Side-chain swaps in a minibinder against a Pseudomonas NIPSNAP protein

The target is a NIPSNAP family protein from Pseudomonas: MITCHVRYIIDPYQLDAFERYARAWIPVVTKMGGQHHGYFLPAEGANNVAYCLFSFSSFADYERYRQETAVDPECVRLVEDASELKFIVSYERSFLRPLLG

The starting design is a 78-residue minibinder: SEKLERLIERAYELAVRFVKKAAEEYGLTPEQKEEVLRQIRDIIEEEMKEYDGEDDFEFYIKVILAVYRLIKKMAASQ

Predicted complex (target, then binder):
């Protein structure tokens, strides 16, 4: 099992747009065979950092997920909205071995 | 180079798969769908100018977004 960790730098004036984007990705990950562990939004401290964690059984399953989202019109629309509105300033992906209990 | 040829081939394959799904969703005519398909290689070539060799999937996404924008433009001009 492999966990994808994403650290987002977001536009703090567009937190509502980022939240709508994040909510849409949760069922997409599940539909494509992953386990979503959640998005973690600014509460106290930095107002422009969010985190996301989701897992797949293998890197091969993760890679398949990435390719399927690239050809899914609903997923492409989500990426276009982010590109157009620029509520994601930057991001960093890390791949981790999960220890979940 | 051989890496670039495989990158182009993969980008083309993904773009064709996306067009088949998106053209139907946006109600493109067969002629409009064929026009989008004809432009894929030009789109790939344009995006190759900015490809930095570090993230193949970011390249694929840029190609797909450009194709998506073309489909939206064609659908809007009916």
């Amino acid at each position: 099992m492999i966990t994808c960790h994403v650290r987002y730098i977001i536009d703090p004036y567009q937190l509502d747009a980022f939240e709508r984007y994040a909510r849409a990705w949760i069922p997409v990950v599940t539909k494509m065979g992953g386990q979503h562990h959640g998005y973690f939004l600014p509460a106290e401290g930095a107002n422009n950092v969010a985190y996301c964690l989701f897992s797949f059984s293998s890197f091969a399953d993760y890679e398949r997920y990435r390719q399927e989202t690239a050809v899914d019109p609903e997923c492409v629309r989500l990426v276009e909205d982010a590109s157009e509105l620029k509520f994601i300033v930057s991001y960093e992906r890390s791949f981790l071995r999960p220890l979940l209990g | 180079s051989e890496k670039l040829e495989r990158l182009i081939e993969r980008a083309y394959e993904l773009a064709v798969r996306f067009v088949k799904k998106a053209a139907e969703e946006y109600g493109l005519t067969p002629e409009q769908k064929e026009e989008v398909l004809r432009q894929i290689r030009d789109i790939i070539e344009e995006e190759m100018k900015e490809y930095d060799g570090e993230d193949d999937f970011e390249f694929y996404i840029k190609v797909i977004l450009a194709v998506y924008r073309l489909i939206k433009k064609m659908a809007a001009s009916q």

All structures and outcomes described here come from computational prediction, and no binding was measured.

In the first round, Leu14Phe in the binder's first helix is predicted to make little difference. Leucine and phenylalanine both lie against the target's Gln67 and Val71, so the larger ring finds no new partner. The starting sequence remains the working design.

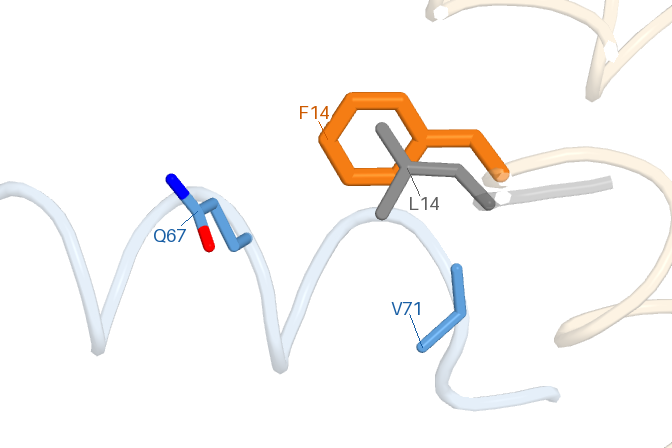
Leu14Phe beside the target's Gln67 and Val71, with the old side chain gray, the new one orange and target residues blue. Throughout, dashed lines are the polar contacts of just the one model drawn; the text goes by what most predictions agree on, which may be fewer bonds.

Phe57Tyr, in the third helix, is predicted to be tolerated without gain and is not kept. Phenylalanine touches the target's Arg66 and Ala70, whereas tyrosine retains only Arg66 and its hydroxyl makes no hydrogen bond to the target. The binder's Ile61 meanwhile trades the target's Ala70 for Val79.

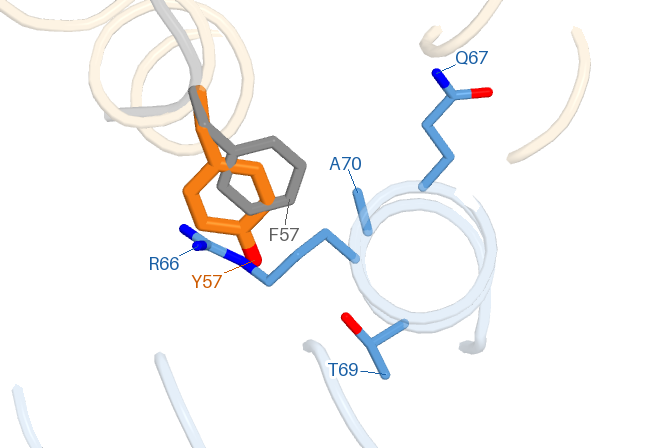
Phe57Tyr with the target's Arg66, Gln67, Thr69 and Ala70.

The pair Phe18Arg and Arg69Met is expected to hurt badly, leaving no reliable placement for the binder. Phe18 had covered a nonpolar patch formed by the target's Val71, Pro73 and Val76, while Arg69 made a salt bridge to its Glu80 and a hydrogen bond to its Ser83. One swap brings charge to a greasy surface and the other removes charge from a polar one, so either could be responsible.

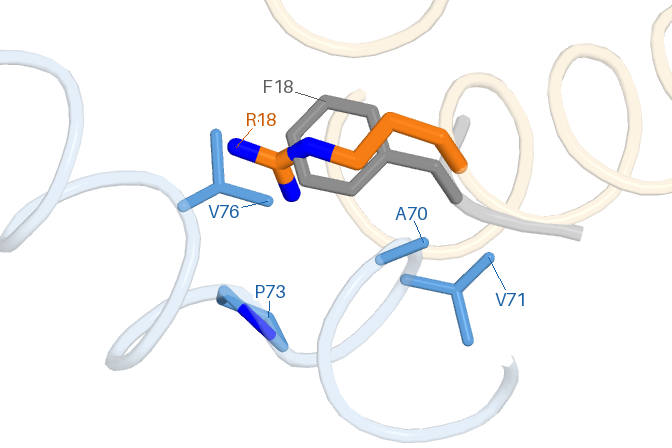
Phe18Arg with the target's Ala70, Val71, Pro73 and Val76.

With Arg17Gln and Leu65Met, the design is predicted to bind far worse. Glutamine still meets the target's Val71 but gives up arginine's salt bridge to Glu68. Methionine touches the target's Val79 and Glu80 as leucine did, although the binder's Arg69 loses its hydrogen bond to Ser83. These modest changes do not readily explain so large a drop, and the blame cannot be divided.

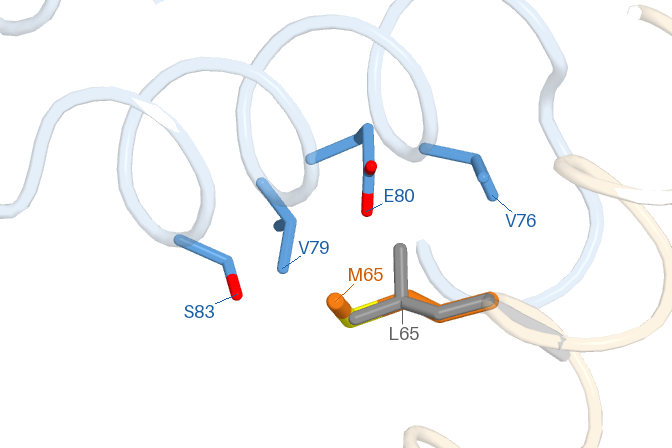
Leu65Met with the target's Val76, Val79, Glu80 and Ser83.

Phe57Gln is predicted to bind better and enters the working design. Glutamine gives up the ring's contact with the target's Ala70, stays against Arg66 and adds a hydrogen bond to Gln67. The binder's Glu58 gains salt bridges to the target's Arg66 and Arg93, and its Tyr60 now reaches Gln67. A slimmer, polar side chain seems to suit this charged region and may let its neighbours settle closer.

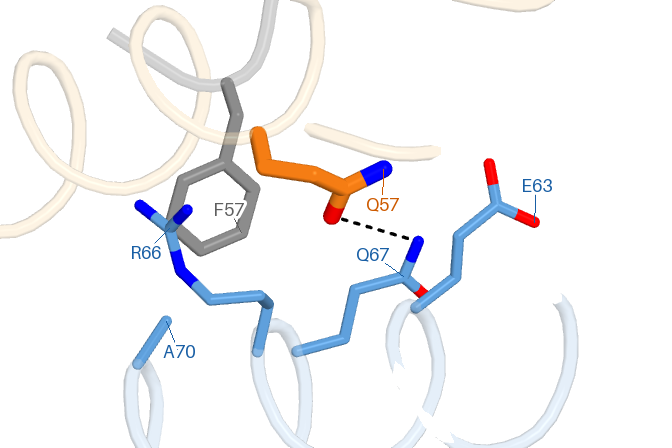
Phe57Gln with the target's Glu63, Arg66, Gln67 and Ala70.

Asp42Gly, in the second helix, is expected to be neutral. Neither residue has a lasting contact with the target, and a new contact between the binder's Gln57 and the target's Glu63 brings no evident benefit. Aspartate stays.

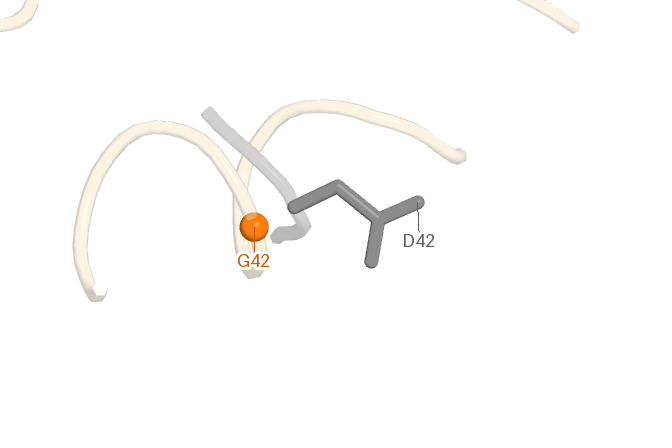
Asp42Gly, with no target residue near enough to draw.

Tyr60Phe, in the third helix, is predicted to be severely damaging. Tyrosine rests against the target's Gln67, but phenylalanine makes no steady contact. The binder also loses the hydrogen bond from Gln57 and both salt bridges from Glu58. Since only a hydroxyl has been removed, that group may help to seat this whole polar region, even though it has no modelled hydrogen bond to the target.

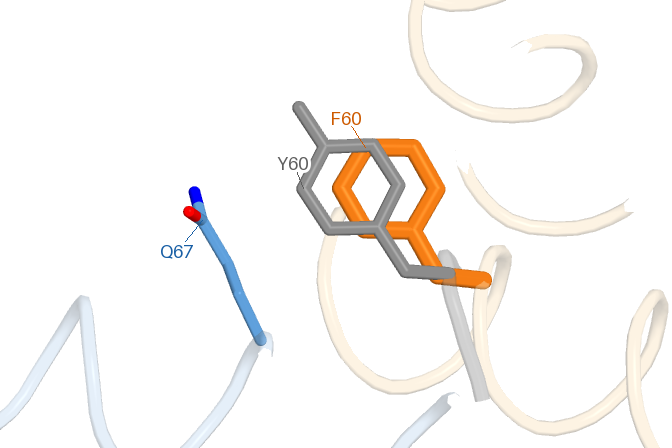
Tyr60Phe beside the target's Gln67.

Together, Glu58Met and Arg69Asn are expected to hurt greatly. Glu58 had paired with the target's Arg66 and Arg93 and hydrogen-bonded to Tyr91, whereas uncharged methionine only grazes Tyr91. Asparagine, shorter than arginine and neutral, scarcely reaches the target's Glu80. The binder's Leu14, Gln57 and Tyr60 all let go of the target's Gln67, and new contacts from its Lys21 and Glu25 do not compensate. Losing charge pairs at two sites is a plausible cause, though their shares are unknown.

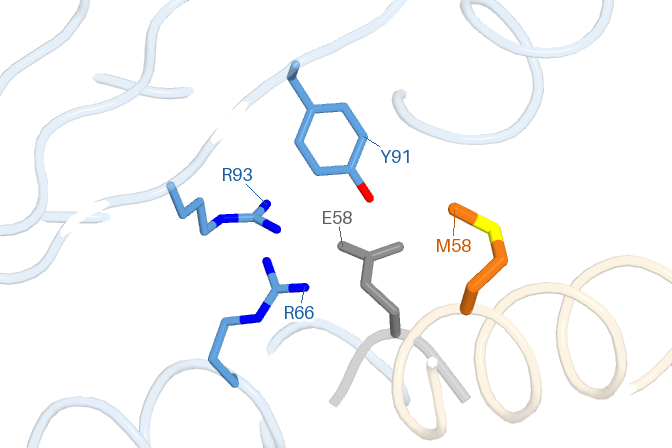
Glu58Met with the target's Arg66, Tyr91 and Arg93.

Phe18Val is predicted to bind much worse, and the complex can no longer be modelled with confidence. Valine is nonpolar too, but is probably too short to span the target's Val71, Pro73 and Val76 as the ring does. Hydrophobic character alone appears insufficient here.

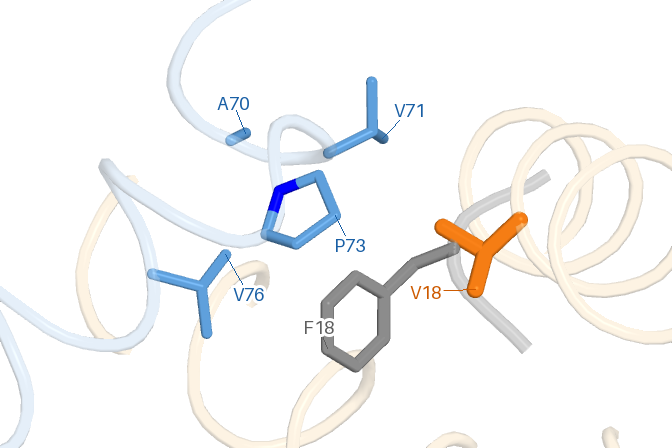
Phe18Val with the target's Ala70, Val71, Pro73 and Val76.

The combination of Gln57Leu and Ile64Trp is also predicted to be highly damaging, with no dependable binding arrangement. Leucine cannot reproduce glutamine's hydrogen bond to the target's Gln67. Tryptophan may crowd the space where isoleucine fits against the target's Ala70 and Val76. Both explanations are reasonable, but this round cannot separate them.

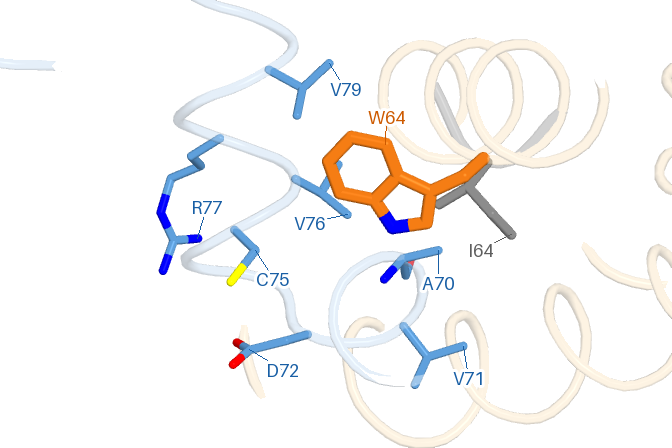
Ile64Trp laid onto the earlier design's pose, with the target's Ala70, Val71, Asp72, Cys75, Val76, Arg77 and Val79.

Leu65Val is predicted to be tolerated but offers no advantage, so leucine stays. The smaller side chain still touches the target's Val79 and Glu80, suggesting that leucine's full length is unnecessary. Nearby, a salt bridge to the target's Glu84 passes from the binder's Lys72 to its Arg69.

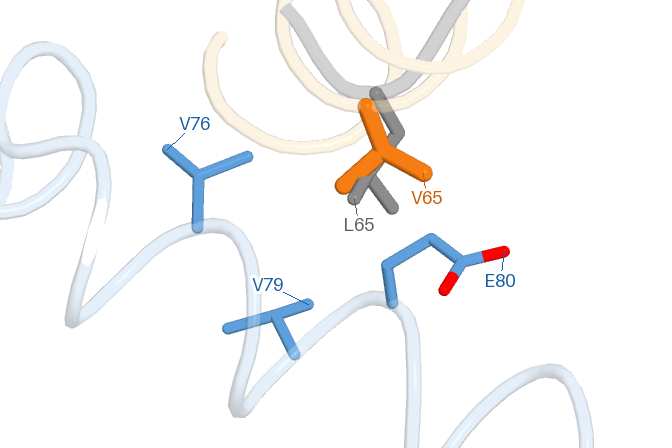
Leu65Val with the target's Val76, Val79 and Glu80.

Arg17Met is expected to leave binding about the same and is not adopted. Methionine preserves the contact with the target's Val71 while dropping the salt bridge to Glu68. That bridge therefore looks dispensable, at least with a long nonpolar replacement, and its loss alone is an unconvincing explanation for the earlier result with Arg17Gln and Leu65Met.

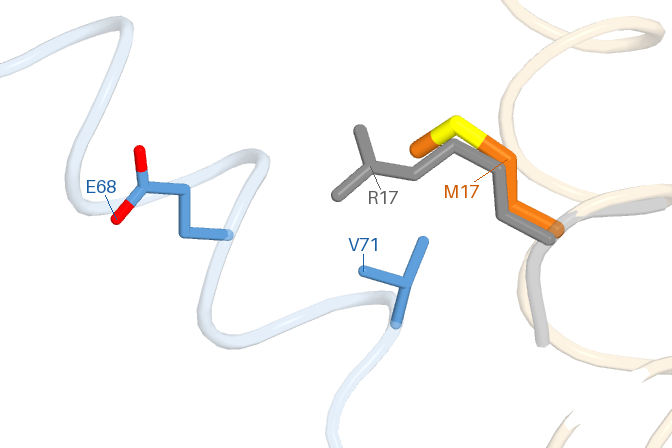
Arg17Met with the target's Glu68 and Val71.

Phe18Arg, now on its own, is predicted to bind far worse and again leaves the binder's placement uncertain. Arginine has ample length, but its charged tip is presumably a poor match for the target's Val71, Pro73 and Val76. This swap could by itself account for the earlier result with Arg69Met, whose own effect remains unknown.

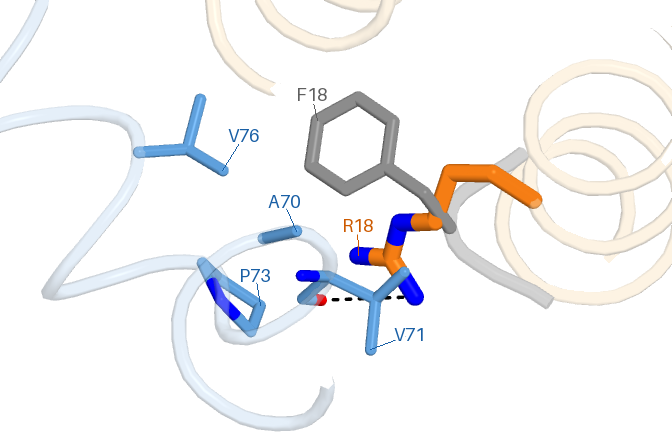
Phe18Arg as a single swap, with the target's Ala70, Val71, Pro73 and Val76.

Gln57Ala is expected to hurt, so glutamine is retained. Alanine still touches the target's Arg66 but cannot hydrogen-bond to Gln67. This suggests that glutamine's advantage comes at least partly from its amide, beyond the removal of a bulky ring.

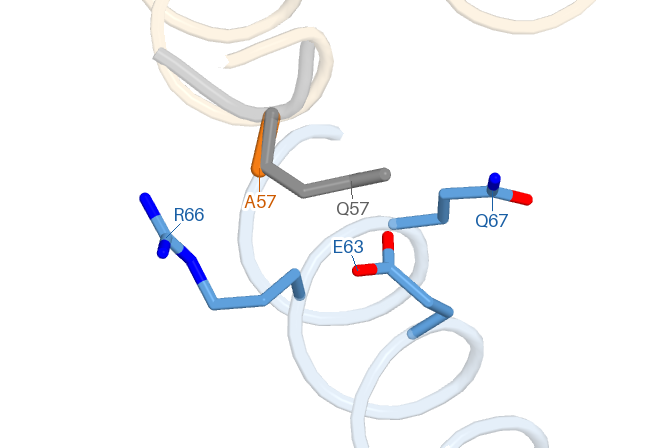
Gln57Ala with the target's Glu63, Arg66 and Gln67.

Phe18Tyr with Glu58Asp is predicted to be advantageous, and both join the working design. Tyrosine keeps an aromatic ring over the target's Val71, Pro73 and Val76. Aspartate preserves the salt bridges to the target's Arg66 and Arg93 and the hydrogen bond to Tyr91, and now also lies against that residue. Elsewhere, the binder's Tyr26 gains a hydrogen bond to the target's Arg77, while its Lys72 loses salt bridges to Glu80 and Glu84. Both swaps conserve the local chemistry and may refine the fit, but neither can be credited alone.

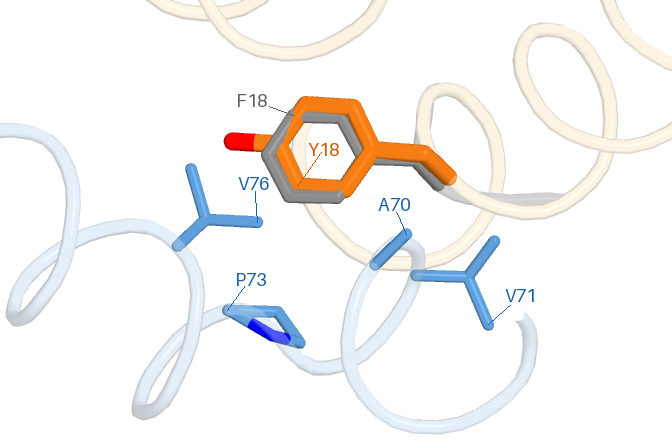
Phe18Tyr with the target's Ala70, Val71, Pro73 and Val76.

Glu2Pro is predicted to have no appreciable effect and is not kept. Neither residue engages the target in a lasting way, and proline is usually easy to accommodate at the very start of a helix.

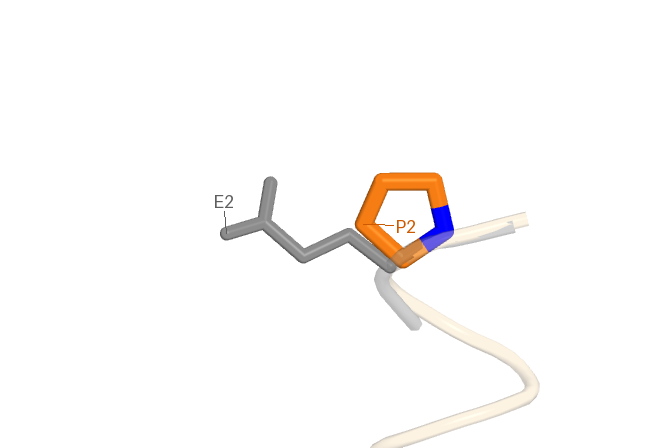
Glu2Pro, which has no target residue within drawing distance.

The best design overall carries Phe18Tyr, Phe57Gln and Glu58Asp. It is predicted to bind far better than the start, with a confidently modelled interface.

Its sequence is: SEKLERLIERAYELAVRYVKKAAEEYGLTPEQKEEVLRQIRDIIEEEMKEYDGEDDQDFYIKVILAVYRLIKKMAASQ

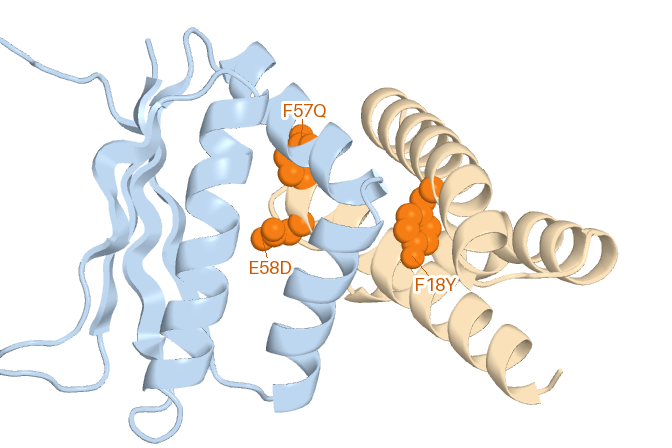
The final complex, with the target pale blue, the binder pale orange and the side chains that differ from the start as orange spheres.

For this target, the predictions favor an aromatic ring at binder position 18 to cover the target's Val71, Pro73 and Val76, and strongly disfavor valine or arginine there. The binder's Leu14, Ile61, Ile64 and Leu65 extend this nonpolar contact across the target's Val71, Ala70, Val76 and Val79. Position 14 also accepts phenylalanine and position 65 valine, whereas tryptophan at 64 and methionine at 65 remain suspect, having appeared only in damaging pairs.

In the neighbouring polar region, the predictions favor glutamine at binder position 57 and tyrosine at 60, both meeting the target's Gln67, and an acidic residue at 58 facing its Arg66, Tyr91 and Arg93. Alanine or an aromatic ring at 57, and phenylalanine at 60, are best avoided. Arginine at binder position 69 complements the target's Glu80 and Ser83 and seems worth preserving, although the charges at 58 and 69 were never removed in isolation. The salt bridge from binder position 17 appears optional, and the swaps at 2 and 42, away from the interface, offer no predicted gain.